Mutational analysis of a nanobody against a DUF2203 domain-containing protein

The target was a DUF2203 domain-containing protein from a Chloroflexota bacterium.

Target sequence: MPQFTRAEAEALLPRVRPLLEDLKRRKATYDARPSPPVASEIEALLRELAELRVEVKDLDSGLIDFRTQRSGEEVYLCWRLGEGDRIAWWHTLEGGFAARRPLVEN

Starting nanobody (VHH), numbered sequentially: QVQLQESGGGLVQPGGSLRLSCAASGSISGLNSVGWYRQAPGKQREPVAISLSPSITLYAEPVKGRFTISRDNAQNKVYLQMNSLKPEDTAVYYCWLRPLGGADASWGQGTQVTVSS

Folding the sequences together gives this model.
């Protein structure tokens, strides 16, 4: 399965951000008044993101992961709505958001 | 075509618990949507709990806080833990899977859950 470089993942953020904003709005609608049509809308947006190989981890915060490689190990680049145009975090596949670490630059 | 088989239904008293299991003949991992629907006598089939991905789950309003869906990707199983059961939860419960890529959804045969005194 193809992995992202940091630059490739960052280049996707302009396409991804509006989808995550829409997901967040529809999730709020669903929480207030659950319905099958709104669930279907959420599913469709998640499928769009999946085709971009973006893994959504939380709808309310817009938390996403991109698969990448670090020192020969597959890990996640981690980004959330509100974190701007740069991806600054990574974590292991097992560690999740709570275990994310800053990307180290030269 | 993925085949689905439910188990774990039965008769239970109000306030009781049941755990439904669904065995899938193919992978449930990744971005396949998988979950549970139910149909009470004389009513339309309705969603109960849908796992849209390993990380994203939606619940119907009447079951929020009482039911929990989970996946076992290694065994290709989906579970529905049903707590604090009420008579209005009486229905046939169906396992459901929609593959990524637009294929038609697959349905199990259903398992009866009856909640009564």
């Amino acid at each position: 399965m193809p992995q992202f470089t940091r630059a490739e993942a960052e280049a996707l953020l302009p396409r991804v951000r509006p989808l995550l904003e829409d997901l967040k709005r529809r999730k709020a609608t669903y929480d207030a008044r659950p319905s099958p049509p709104v669930a279907s809308e959420i599913e469709a947006l998640l499928r769009e993101l999946a085709e971009l190989r973006v893994e959504v981890k939380d709808l309310d915060s817009g938390l996403i992961d991109f698969r990448t490689q670090r020192s020969g190990e597959e890990v996640y680049l981690c980004w959330r709505l509100g974190e701007g145009d740069r991806i600054a975090w990574w974590h292991t596949l097992e560690g999740g958001f709570a275990a994310r670490r800053p990307l180290v630059e030269n | 075509q993925v085949q689905l088989q439910e188990s774990g239904g039965g008769l239970v008293q109000p306030g009781g618990s049941l755990r439904l299991s669904c065995a899938a003949s193919g992978s449930i991992s990744g971005l396949n949507s998988v979950g549970w629907y139910r149909q009470a006598p004389g009513k339309q089939r309705e969603p109960v709990a849908i796992s849209l991905s390993p990380s994203i789950t939606l619940y119907a309003e009447p079951v929020k806080g009482r039911f929990t869906i989970s996946r076992d990707n290694a065994q290709n199983k989906v579970y529905l833990q049903m707590n604090s059961l009420k008579p209005e939860d009486t229905a046939v419960y169906y396992c459901w899977l929609r593959p990524l890529g637009g294929a038609d959804a697959s349905w199990g045969q259903g398992t009866q859950v009856t909640v009564s005194s």

All structures and effects on binding described here were predicted computationally, and none was measured.

Step 1. L52I and L58P, both in CDR2, were predicted to be deleterious. L52 had packed against target I42, E43 and L46, whereas I52 reached A39 and E43. P58 met target P36 and A39, giving up the leucine's contacts with K27, Y30 and I42. The nanobody shifted, perhaps because neither replacement reached the hydrophobic I42, and the parent was kept.

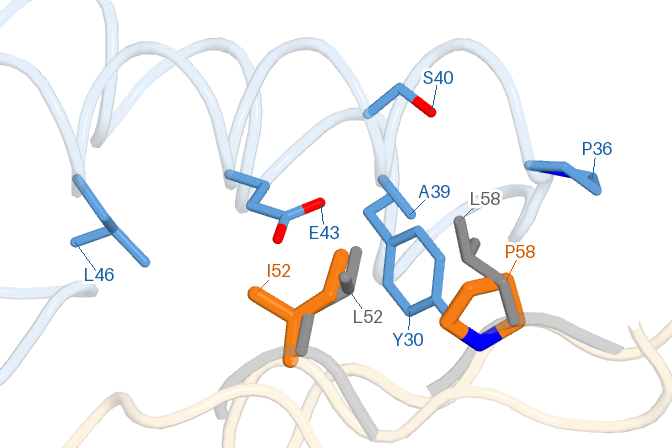
L58P and L52I near target Y30, P36, A39, E43 and L46, with the old binder laid onto the new pose (old side chains gray, new orange, target residues blue). The close-ups each come from a single predicted structure, whose polar contacts are dashed; the text counts only contacts that most of the models share.

Step 2. S55G in CDR2 with L100M in CDR3 was predicted to be strongly deleterious and was discarded. In the parent, S55 lay against target K57 and L100 against target R47. Glycine removes a side chain and methionine adds flexibility, either of which could loosen packing, but the variant had no reliable pose to inspect.

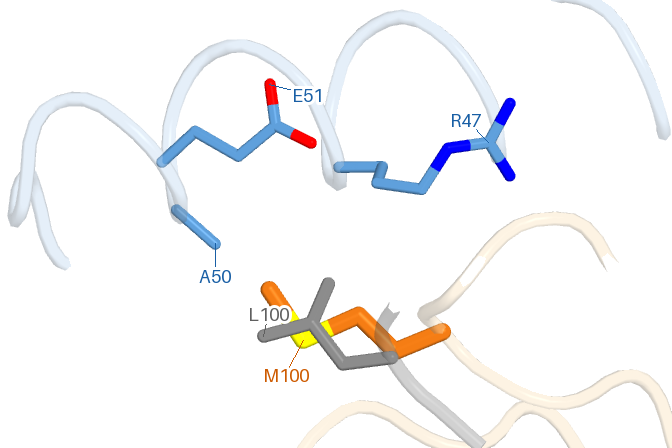
L100M with target R47, A50 and E51.

Step 3. Pairing S55G with G101V in CDR3 also had a strongly deleterious predicted effect, leaving the parent unchanged. G101 had only grazed target R47, and again the complex could not be modelled with confidence. The recurrence cast suspicion on S55G, although it was not tested alone.

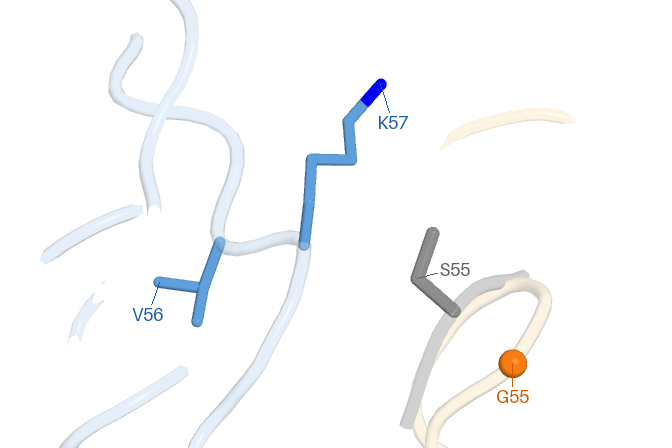
S55G with target V56 and K57.

Step 4. The combination of S55D and G102A in CDR3 was predicted to be beneficial and became the parent. D55 preserved the packing against target K57 and added a salt bridge, which neutral serine cannot form. A102 made a backbone hydrogen bond to target R47, which the glycine had only brushed. Either interaction could have contributed.

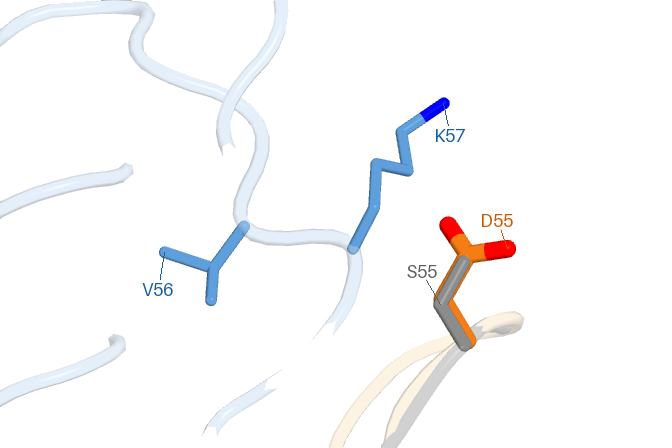
S55D with target V56 and K57.

Step 5. L52F and L100W were predicted to be strongly beneficial, and both were carried forward. F52 covered the same target residues as the leucine, I42, E43 and L46, with a larger, flat side chain. W100 extended its position's packing from target R47 to E43 and L46. Fuller coverage of this helix, including the aliphatic parts of its charged side chains, probably outweighed the accompanying loss of the salt bridge from D55 to target K57.

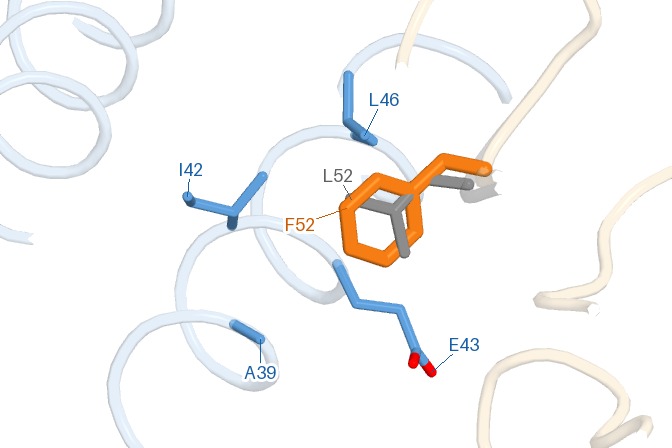
L52F with target A39, I42, E43 and L46.

Step 6. F52Y with G101Y proved strongly deleterious in the prediction and was not retained. Y52 kept only target L46 from the phenylalanine's patch, while Y101 found no stable contact where glycine had skimmed target E43 and R47. The pose moved, breaking the hydrogen bond from S33 to target E43, the salt bridge from K64 to target D31 and the packing of W100 on target R47. A hydroxyl at 52 or a ring at 101 may have been hard to accommodate.

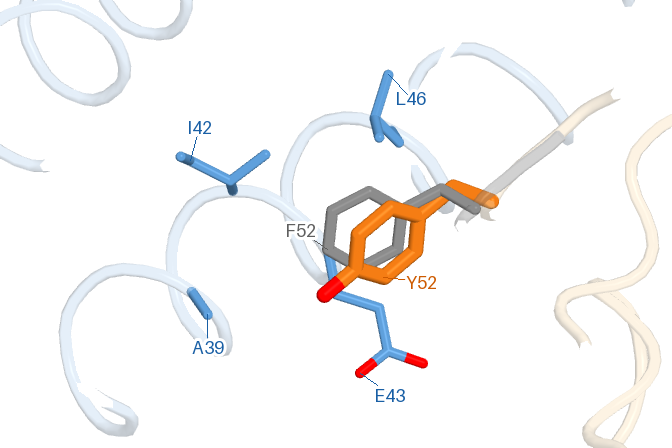
F52Y with target A39, I42, E43 and L46.

Step 7. A strongly deleterious effect was predicted for D55G with G101H, so the parent stood. G55 lost the contact with target K57, and H101 merely grazed target R47. W100 exchanged target R47 for A50, and new contacts from Y59 to target Y30 and from E61 to target P34 evidently did not compensate. Glycine at 55 had now fared poorly with several different partner mutations, suggesting that a side chain was needed there.

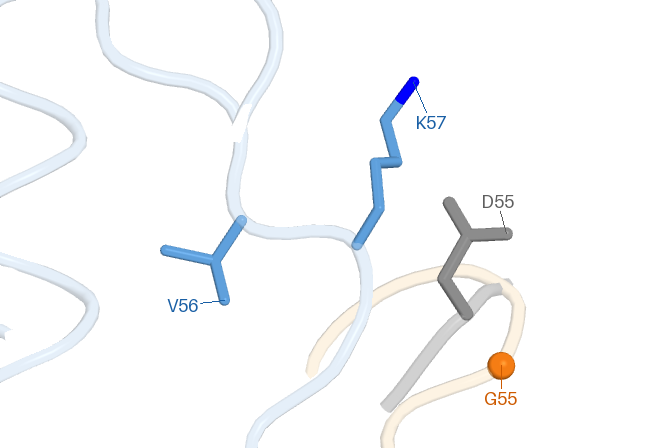
D55G with target V56 and K57.

Step 8. The CDR1 mutations L31S and N32D were predicted to be beneficial and were adopted. L31 had packed against target A50, but S31 made no persistent contact, and neither did residue 32 before or after. Elsewhere, W100 took up target A50, R98 packed against target E43, and D55 regained its salt bridge to target K57. The benefit thus appeared indirect, possibly because the smaller serine left room for the tryptophan.

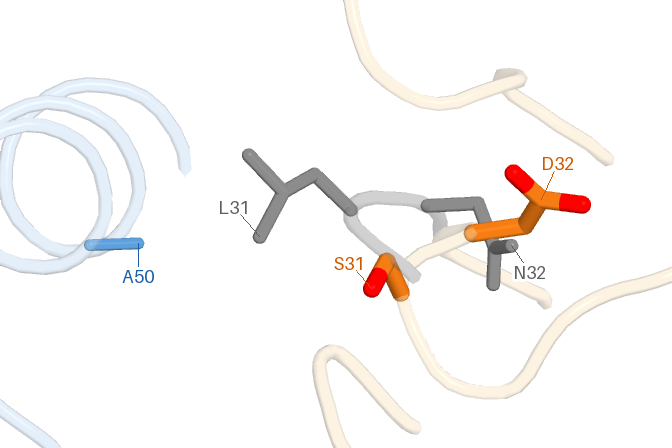
L31S and N32D with target A50.

Step 9. F52L together with L58A was predicted to be strongly deleterious and was dropped. L52 held target I42 and L46 but lost E43, and A58 kept only Y30 of the leucine's partners, target K27, Y30 and I42. The nanobody moved, and framework P47 came away from target Y30, P34 and S35. Shrinking both side chains probably left the hydrophobic centre of the interface underfilled.

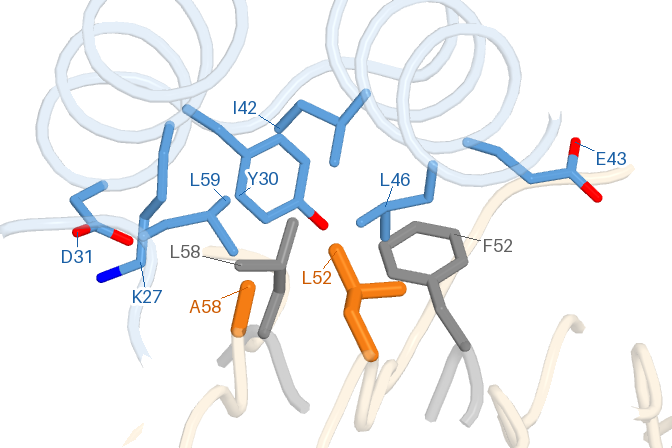
F52L and L58A with target K27, Y30, I42, E43 and L46.

Step 10. For L58A with W100I, the prediction was likewise strongly deleterious, and the parent was kept. A58 again touched only target Y30, while I100 retained target R47 but lost A50. In a shifted pose, binder I50 and F52 moved against target Y30, but framework contacts were lost, from Y37 to target P36 and from P47 to target Y30 and S35. The new packing apparently could not replace the reach of the larger side chains.

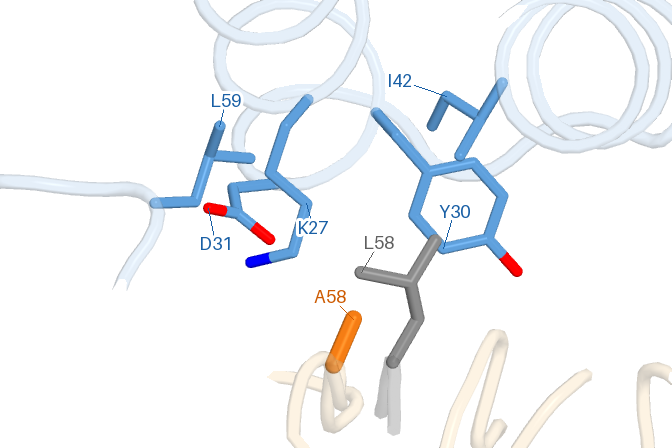
L58A with target K27, Y30, D31, I42 and L59.

Step 11. S33K in CDR1 and D55Q were predicted to be strongly deleterious and were set aside. S33 had hydrogen-bonded to target E43, and D55 had paired with target K57 despite the nearby like charge of target E55. No dependable pose emerged. Lysine complements glutamate in charge but may have been too long for this site, and glutamine cannot form the salt bridge.

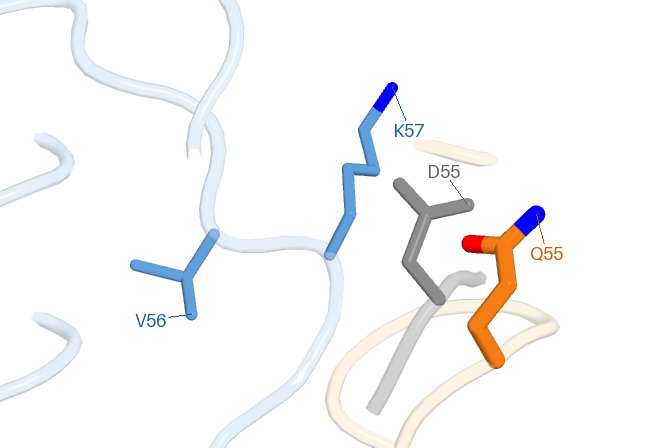
D55Q with target V56 and K57.

Step 12. L58A combined with W100T had a strongly deleterious predicted effect and did not replace the parent. As before, A58 lost target K27 and I42, and the smaller residue at 100 kept target R47 without reaching A50. Framework P47 also lost target Y30 and P36. The variants containing L58A all pointed to a need for leucine's length, although each had also shrunk an aromatic residue.

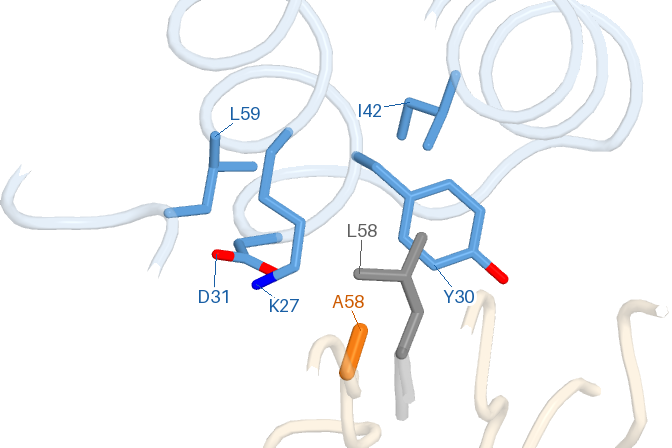
L58A with target K27, Y30, D31, I42 and L59.

Step 13. D32Y with D55S was predicted to be strongly deleterious, and neither mutation was kept. Y32, like the aspartate, made no lasting contact. S55 still lay against target K57 but lacked the salt bridge, and R98 lost its packing on target E43 and R47. These losses could account for the result, although an indirect effect of the tyrosine on CDR1 was also possible.

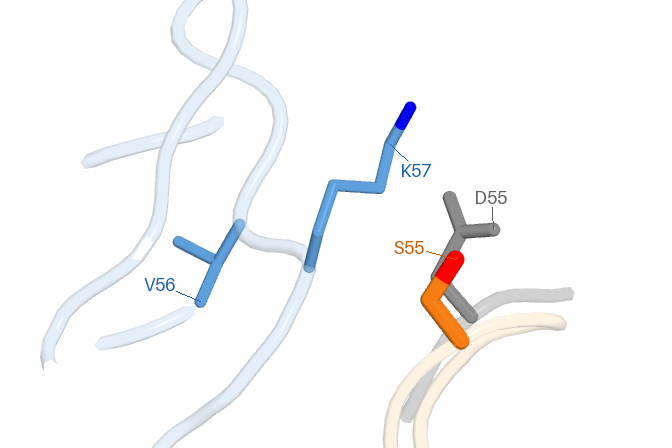
D55S with target V56 and K57.

Step 14. Introducing I56D in CDR2 and P99Y in CDR3 was predicted to be strongly deleterious, so the parent remained. I56 had packed along target V56, K57, D58 and L59, and P99 had made a backbone hydrogen bond to target R47. The variant could not be placed reliably. Aspartate would bring negative charge to a partly hydrophobic surface near target D58, while removing proline might relax the shape of CDR3.

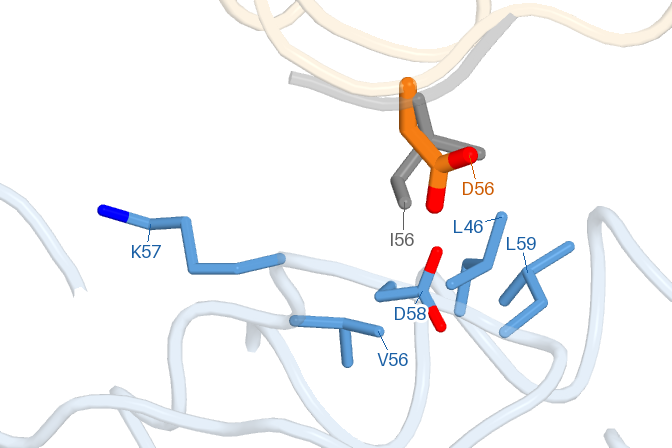
I56D with target L46, V56, K57, D58 and L59, with the variant laid onto the parent's pose.

Step 15. F52I and I56L were strongly deleterious by prediction and were not adopted. No trustworthy pose showed what became of the packing of F52 on target I42, E43 and L46, or of I56 along target V56 to L59. Both replacements were hydrophobic, suggesting that size or branching mattered as well at one or both positions.

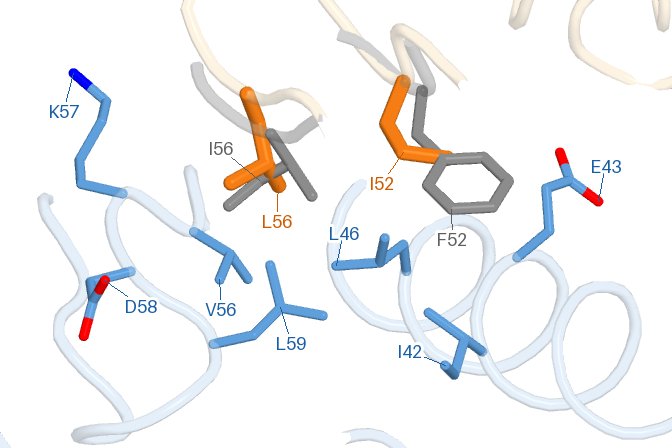
I56L and F52I with target I42, E43, L46 and V56 to L59.

Step 16. L58F with A102Q was predicted to be strongly deleterious, and the parent was retained. L58 had fitted against target K27, Y30 and I42, whereas A102 by then only brushed target R47. The variant's pose was uncertain, so crowding by the phenylalanine or the longer glutamine remained a conjecture.

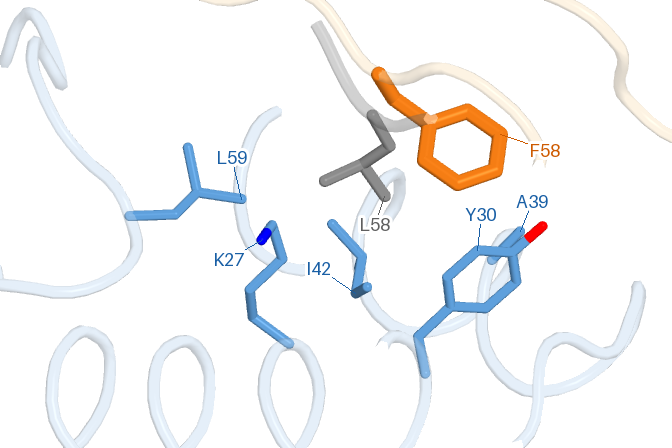
L58F with target K27, Y30, A39, I42 and L59.

The best design came from step 8 and carried L31S, N32D, L52F, S55D, L100W and G102A. It had a confidently modelled interface and was predicted to bind far better than the starting nanobody.

Final sequence: QVQLQESGGGLVQPGGSLRLSCAASGSISGSDSVGWYRQAPGKQREPVAISFSPDITLYAEPVKGRFTISRDNAQNKVYLQMNSLKPEDTAVYYCWLRPWGAADASWGQGTQVTVSS

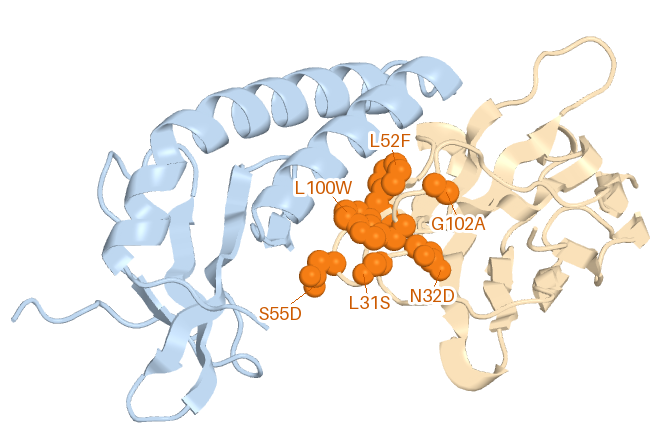
The final complex, with the target pale blue, the nanobody pale orange and side chains differing from the start as orange spheres.

Overall, the predictions favored close hydrophobic packing: phenylalanine at binder position 52 over target I42, E43 and L46, tryptophan at 100 over target R47 and A50, leucine at 58 against target K27, Y30 and I42, and isoleucine at 56 along target V56 to L59. Around these, they favored aspartate at 55 facing target K57, small residues at 31 and 102, and aspartate at 32. The best design also kept S33 and R98 paired with target E43, K64 with target D31, the P99 backbone with target R47, and framework P47 against target Y30 and P34 to P36.

The predictions argued against shrinking 52, 58 or 100, adding a hydroxyl at 52 or a ring at 58, removing the charge at 55, replacing I56 or P99, and enlarging S33 or G101. Because mutations were always made in pairs, these preferences for single positions remained inferences.